The surface this nanobody covered on its target, a bacterial HPr-rel-A system PqqD family protein, was a largely hydrophobic face of β-strands, edged by polar loops and flanked by helices. All structures and binding outcomes here were estimated by computation, and none was measured.

Target sequence: MNKQLTDITVSDTGFVFNPSTGQTFLLNKTGLFLVKLLQSGVSVKKFPACLEKEYHIQQKEAREDIREFLSLMRDMGFKVEDI

Starting nanobody, numbered sequentially along the chain: QVQLQESGGGLVQAGGSLRLSCAASGRTFSNFVMGWFRQAPGKEREFVTAIDGDGTIINYADSVKGRFTISRDNAKNTAYLQMNSLKPEDTAVYYCAGGDVDDDFGELNEVYWGQGTQVTVSS

Modelled complex:
Amino acid sequence: MNKQLTDITVSDTGFVFNPSTGQTFLLNKTGLFLVKLLQSGVSVKKFPACLEKEYHIQQKEAREDIREFLSLMRDMGFKVEDI
Amino acid sequence: QVQLQESGGGLVQAGGSLRLSCAASGRTFSNFVMGWFRQAPGKEREFVTAIDGDGTIINYADSVKGRFTISRDNAKNTAYLQMNSLKPEDTAVYYCAGGDVDDDFGELNEVYWGQGTQVTVSS
Repeated sequence: MNKQLTDITVSDTGFVFNPSTGQTFLLNKTGLFLVKLLQSGVSVKKFPACLEKEYHIQQKEAREDIREFLSLMRDMGFKVEDI
Repeated sequence: QVQLQESGGGLVQAGGSLRLSCAASGRTFSNFVMGWFRQAPGKEREFVTAIDGDGTIINYADSVKGRFTISRDNAKNTAYLQMNSLKPEDTAVYYCAGGDVDDDFGELNEVYWGQGTQVTVSS
């Protein structure tokens, strides 16, 4: 089981790279924003407000996008909270 | 199907220069991010540099800043890596990587990899 969000290298171009596993992903800018929030230790419960502030997305709509993002992170082996 | 082909590797003396190319083919992309990774013998693959689709965002690993420059020619779907002031520790197989980045949440954007080109820097 790997919880190593601090091991991920994040490029603003969209590349996210885990040197421990060799996994490489391409994320869009909102996905990168959320990965950076996870790396900073921000609680998932605060993600809707962060997206609303940064991207002007209504919080109720942002929750669905966050669920999809978190499901993706779990599929890649990361342990992340539920929203 | 996207194919990436690297070229330009070889043997060079320390302090010398090489220019790598990576041509992407197979289809036209709206926002194709391209980058370079490298792997030395017995080491893990590491990030070197990347450039976004319009060339606005560029990142370099600390170990290559000031010596390496990434650029792109979108008419040819090709990225270039100019490597100057080469050191023996730059010796590695250099892999081109790339993928199209869309706006949809909940999707992984596929990363395509080249076969790699050997760069050897001798003292």

In the starting model, the binder's Val33, Phe37, Ala50, Ala97 and Val111 gathered around target Phe15, while CDR2 lay against target Ser11, Asp12 and Thr13. In CDR3, Asn109 paired backbones with target Leu26, and Phe105 and Leu108 reached the target's helices.

The first step was G35E, which according to the prediction made the binder worse at holding the target. Gly35, in CDR1, had only grazed target Phe15, and the variant could not be placed reliably. A glutamate probably brought too much bulk, along with a charge, into the hydrophobic space beside that ring.

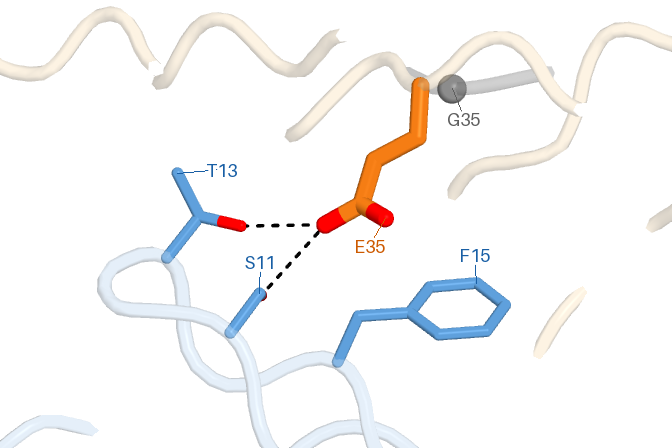
G35E beside target Ser11, Thr13 and Phe15, with the old side chain gray, the new one orange and target residues blue. Each close-up shows one of several predicted models, with close polar atoms joined by dashes; the discussion ignores those that don't recur across predictions.

Carrying I57Q+F105N+V111Y, the binder was expected to attach far less firmly. Ile57 had rested on target Asp12 and Thr13, Phe105 on target Thr30 and Asp65, and Val111 among target Phe15, Phe25 and Leu26. No trustworthy pose emerged. Tyrosine may have been too large for the valine's niche, though the other swaps also removed hydrophobic side chains.

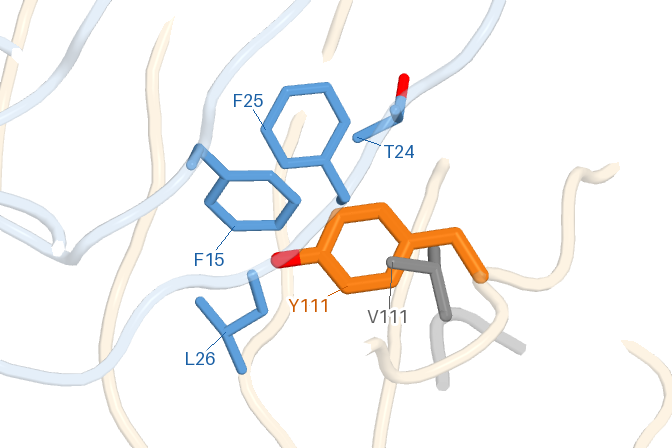
V111Y among target Phe15, Thr24, Phe25 and Leu26.

The G98S+G99Q+F105S change seemed to hurt predicted binding badly. Both glycines had skimmed target Leu26, and Gly98 also target Phe15, so added side chains may have crowded the strand face or distorted CDR3. Serine meanwhile removed the ring that had met the target's helices. Without a dependable model of the complex, these possibilities stayed open.

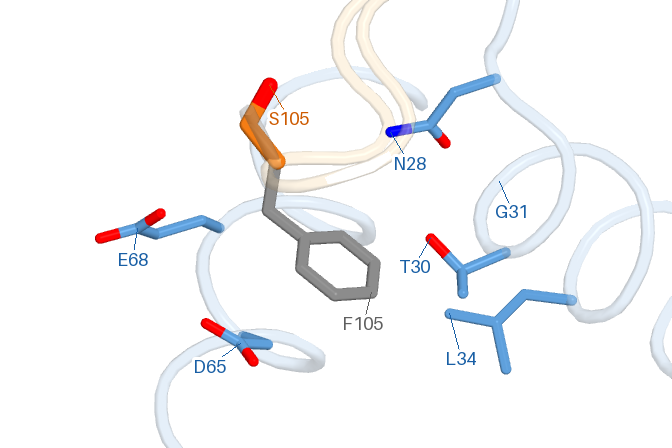
F105S, laid onto the earlier pose, near target Thr30, Leu34 and Asp65.

Next came E107S, predicted to make the binder better at holding the target. Glu107, in CDR3, had made no lasting contact, whereas serine hydrogen-bonded to target Asn28 through both backbone and side chain. A short hydroxyl suits an asparagine's amide and plausibly let the loop settle closer. Elsewhere, binder Asn59 traded bonds to target Ser11 and Asp12 for one to target Thr13. This became the best design so far.

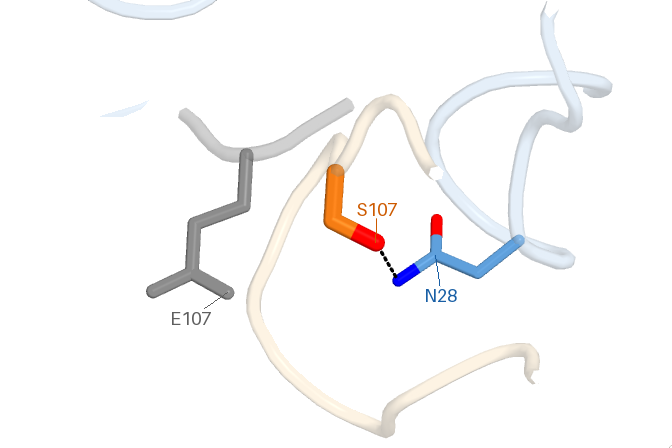
E107S beside target Asn28, with the old binder laid onto the new pose.

With G106P+L108I+N109A added, the binder was expected to attach about as firmly as before. Proline exchanged the glycine's backbone bond to target Thr30 for packing against target Thr30, Leu34 and Phe69. Isoleucine lost the leucine's contacts with target Leu27 and Met76, and alanine kept the backbone pairing with target Leu26 but gave up a side-chain bond. Gains and losses may have cancelled, and the swaps were not kept.

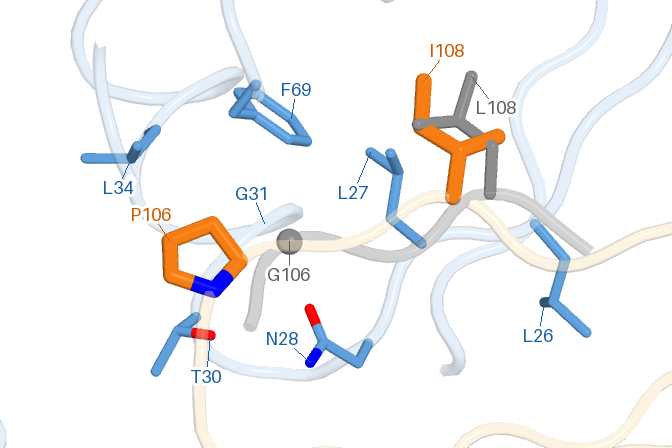
L108I and G106P near target Leu27, Thr30, Leu34 and Phe69.

The M34K+G106D+L108M change appeared to do great harm in the calculation, and left no credible pose. Binder Met34 had hardly met target Phe15, but this position usually points into the nanobody core, where lysine is costly. Aspartate replaced the glycine bonded to target Thr30, and flexible methionine replaced a leucine nestled against target Phe25, Phe69 and Leu72. Any of them could have been responsible.

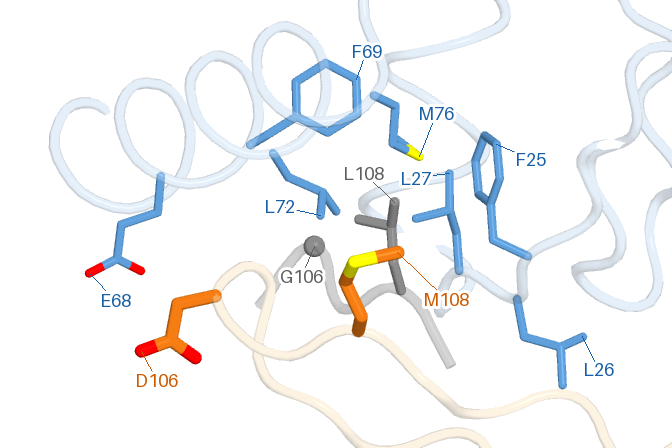
L108M and G106D near target Phe25, Glu68, Phe69 and Leu72.

By the prediction, V33T+F105G+G106P improved the binder's hold. Phe105 had spread across target Thr30, Leu34, Leu51, Asp65 and Ile66. The glycine instead bonded through its backbone to target Asn28, while Pro106 covered target Thr30, Leu34, Asp65 and Phe69. Thr33 kept the valine's contacts with target Phe15 and Leu26. Since proline had already appeared in a neutral step, it may have needed a flexible neighbour to take over from the aromatic ring. All three swaps were carried forward with E107S.

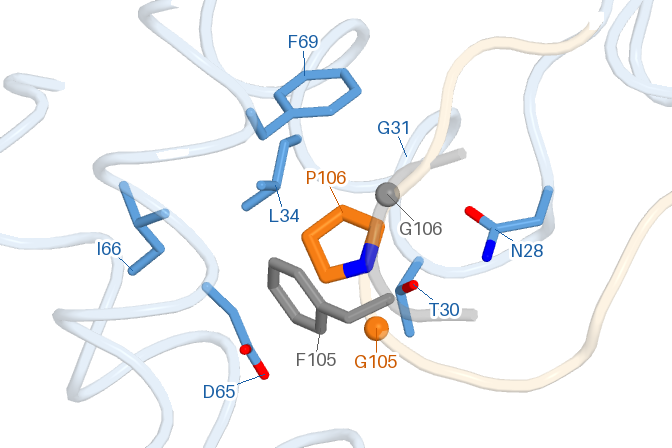
F105G and G106P against target Asn28, Thr30, Leu34, Asp65 and Phe69.

Carrying D52N+V101Q+G105T, the binder was modelled as attaching less firmly. Val101 had leaned on target Leu26 and Asn28, but glutamine merely brushed target Asn28 and Lys29, and neighbouring binder Asp102 lost its bonds to that asparagine. Thr105 kept its backbone bond and reached target Asp65, while binder position 52 stayed peripheral. The disturbance around Val101 looked the likeliest cause.

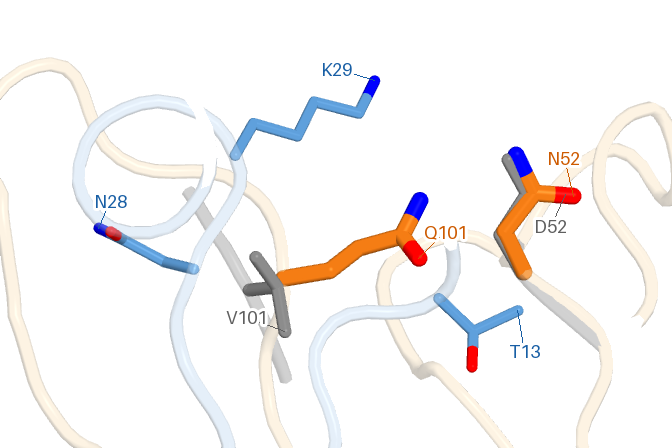
V101Q and D52N near target Thr13, Asn28 and Lys29, with the old binder laid onto the new pose.

The T33S+I58V+V101T change seemed to do little to predicted binding, and was dropped. Threonine, branched like valine, preserved the packing against target Leu26 and Asn28, suggesting that shape counted at binder position 101. Ser33 lost target Phe15 and binder Asp102 lost a side-chain bond, without evident net cost. Binder position 58 remained on the fringe.

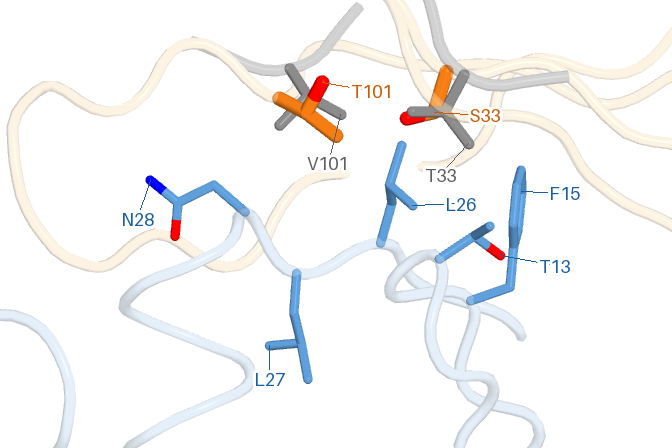
V101T and T33S near target Phe15, Leu26 and Asn28.

According to the prediction, I57L alone left the binder no better or worse at holding the target. Leucine lay against target Thr13 as isoleucine had, so this CDR2 site apparently accepted either branching pattern. Isoleucine stayed.

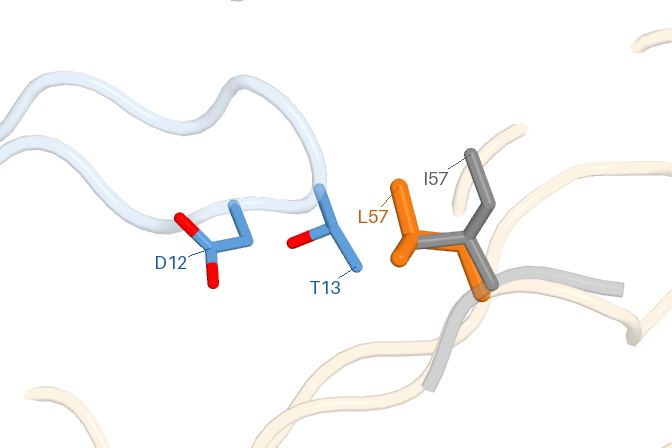
I57L beside target Asp12 and Thr13.

With D102L+G105Y+S107M, the binder was expected to attach less firmly. Leu102 and Met107 lost their side-chain hydrogen bonds to target Asn28, and Tyr105 left that residue for target Asp65 and Glu68. Methionine packed broadly, including against target Thr30 and Leu34, which binder Pro106 no longer reached. The added bulk apparently displaced useful contacts and did not repay the lost polar ones.

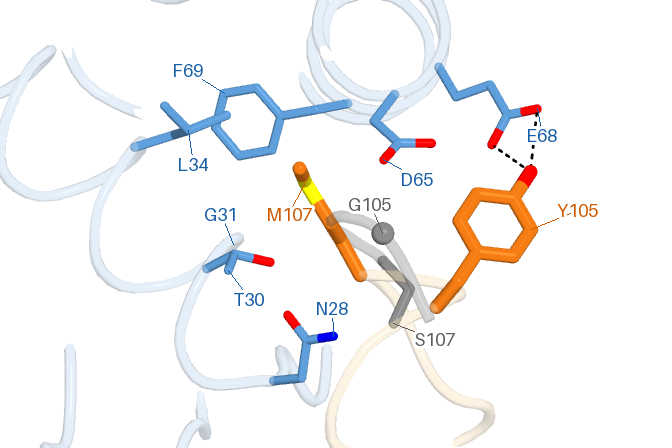
S107M and G105Y among target Asn28, Thr30, Leu34, Asp65 and Glu68.

The G53S+G99A+S107G change seemed to hurt severely in the model. Binder position 53 stayed clear of the target, and Ala99 gained packing against target Leu26. Gly107 retained the backbone bonds to target Asn28 but had no hydroxyl to offer, and binder Asp102 also lost its side-chain bond there. A looser, less well anchored loop was a reasonable explanation, although the swaps were not separated.

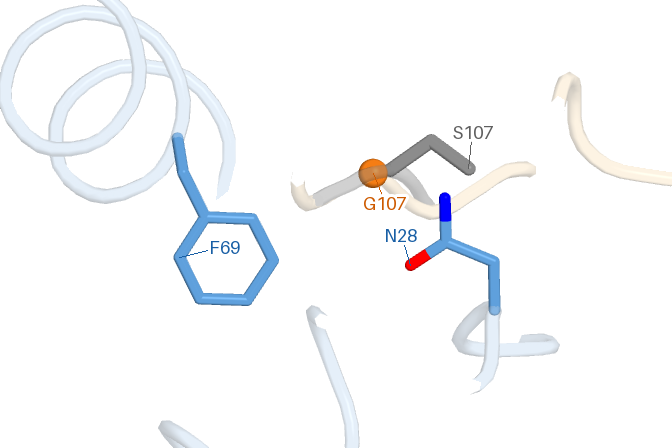
S107G near target Asn28 and Phe69.

The calculation had I51L+V101N+D104Y weakening the binder's hold. Tyr104 gave up the aspartate's backbone bond to target Asn28. Asn101 still lay against target Leu26 and Asn28, and binder position 51 lost only a glancing contact. Binder Asp102 and Asn109 also shed side-chain hydrogen bonds, so the cost may have been spread along CDR3.

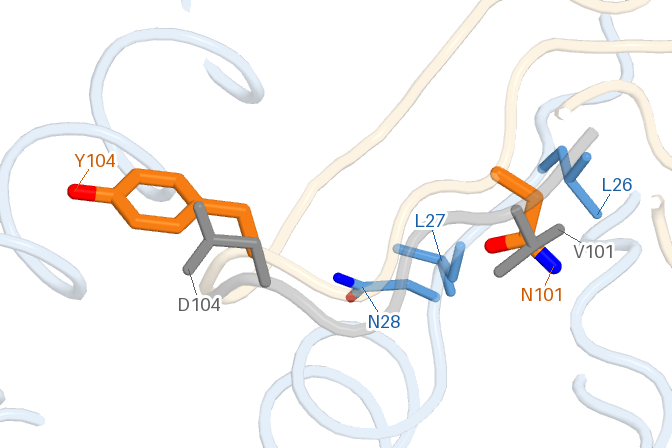
V101N and D104Y beside target Leu26, Leu27 and Asn28.

Carrying T33K+G35Y+G98D, the binder was predicted to attach much less firmly. Lysine abandoned the threonine's packing against target Phe15 and Leu26, and Asp98 found no steady partner. Tyr35 did reach target Phe15, but binder Phe37, Phe47 and Ala50 each lost a contact, as though the large ring had wedged the surfaces apart. Two new charges beside a hydrophobic patch may have added to the damage.

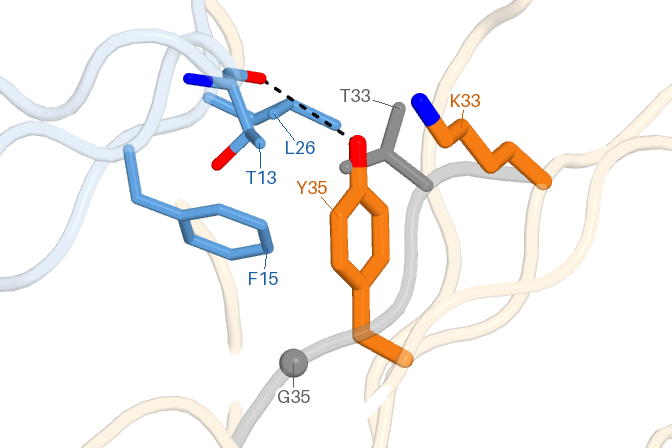
G35Y and T33K near target Thr13, Phe15 and Leu26.

The D102P+L108I+E110P change seemed to help predicted binding. Pro102 kept the backbone bond to target Asn28, and Pro110 just grazed target Leu26 where glutamate had been idle. Ile108 exchanged target Leu27 for Met76 within the same hydrophobic pocket, and binder Asp104 gained a backbone bond to target Thr30. These modest shifts did not clearly explain the gain, but the prolines may have stiffened CDR3 in its bound shape. All three swaps joined the best design so far.

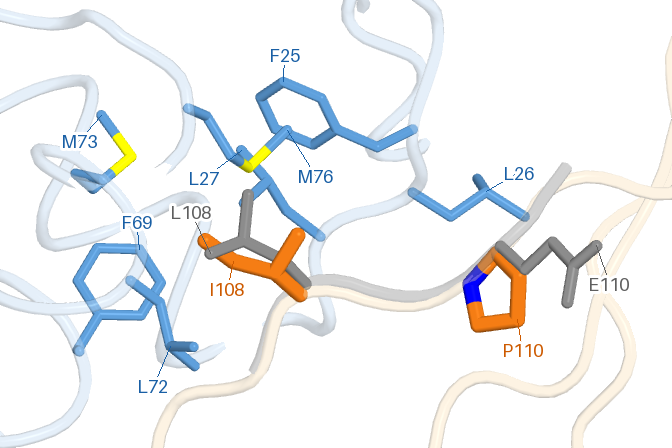
L108I and E110P near target Phe25, Leu26, Phe69, Leu72, Met73 and Met76.

By the prediction, I57L+G99A+N109A left the binder's hold about the same, and the swaps were not retained. Leu57 kept the contacts with target Asp12 and Thr13, and Ala99 settled against target Leu26. Ala109 preserved the backbone pairing with that leucine, again suggesting that the asparagine side chain was dispensable. Seeing G99A tolerated here also made S107G the stronger suspect in the step they had shared.

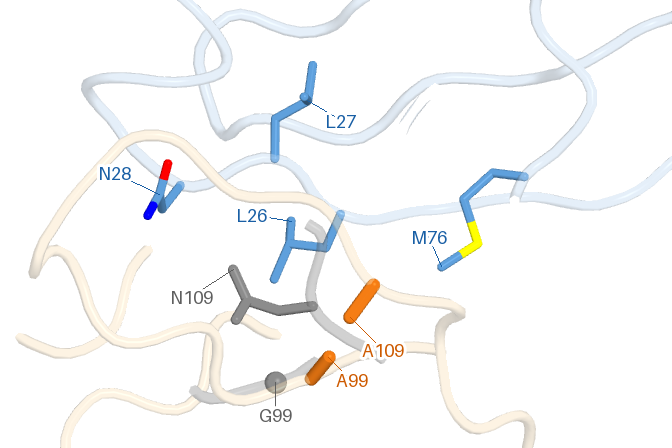
N109A and G99A near target Leu26, Leu27, Asn28 and Met76.

With P102K+S107D+V111L, the binder was expected to attach far less firmly. Asp107 kept the backbone bonds to target Asn28 but lost the side-chain one, perhaps because a carboxylate cannot donate a hydrogen bond as serine can. Leu111 lost touch with target Leu26. Lys102 held its backbone bond but lacked proline's rigidity, and binder Asp104 let go of target Asn28 and Thr30.

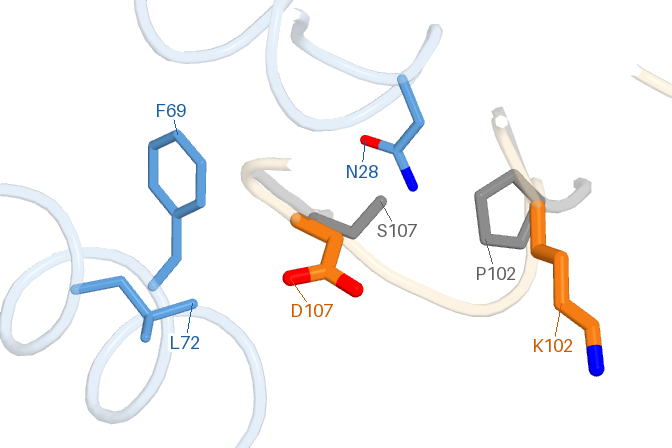
S107D and P102K near target Asn28, Phe69 and Leu72.

The I57E+G99R+V111S change seemed to hurt computed binding greatly, and the variant found no convincing placement. Judging from the earlier pose, glutamate would have faced the like charge of target Asp12, arginine would have crowded target Leu26, and serine would have left target Phe15 and Phe25 poorly covered.

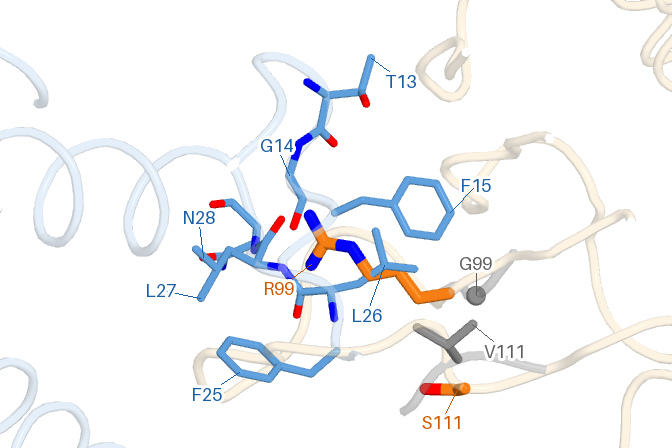
V111S and G99R, laid onto the earlier pose, near target Phe15, Phe25 and Leu26.

The best design overall carried V33T+D102P+F105G+G106P+E107S+L108I+E110P. It was predicted to bind far better than the starting nanobody, with a confidently modelled interface.

Final sequence: QVQLQESGGGLVQAGGSLRLSCAASGRTFSNFTMGWFRQAPGKEREFVTAIDGDGTIINYADSVKGRFTISRDNAKNTAYLQMNSLKPEDTAVYYCAGGDVPDDGPSINPVYWGQGTQVTVSS

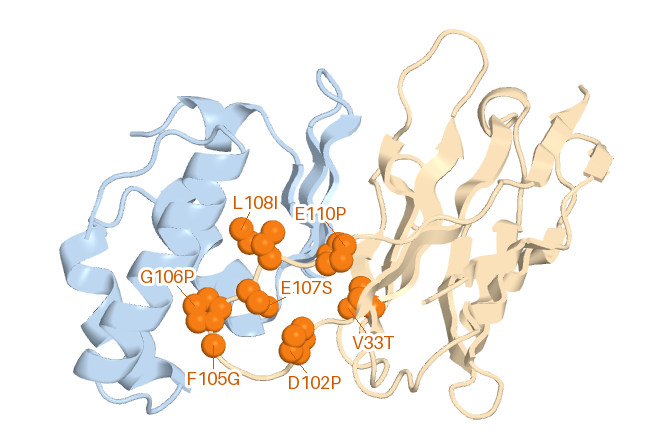
The whole final complex, with the target pale blue, the binder pale orange and side chains that differ from the start as orange spheres.

Taken together, the predictions favored a CDR3 wrapped closely around target Asn28, with backbone bonds from binder positions 102, 104, 105 and 107. Serine at 107 was the only gain traced to a single swap, and designs with glutamate, methionine, glycine or aspartate there all fared worse. Against the target's helices they favored the binder's Gly105–Pro106 pair and a branched hydrophobic residue at 108, with prolines at 102 and 110, though these were only tested in combinations.

On the strand face, the predictions favored compact binder side chains around target Phe15 and Leu26: valine at 111, valine or threonine at 101, a small residue at 33, and glycine at 35 and 98. Binder position 109 seemed to need mainly its backbone pairing, and position 57 took either isoleucine or leucine. What they argued against was added bulk or charge beside that hydrophobic face, and extra packing bought at the expense of the hydrogen bonds to target Asn28.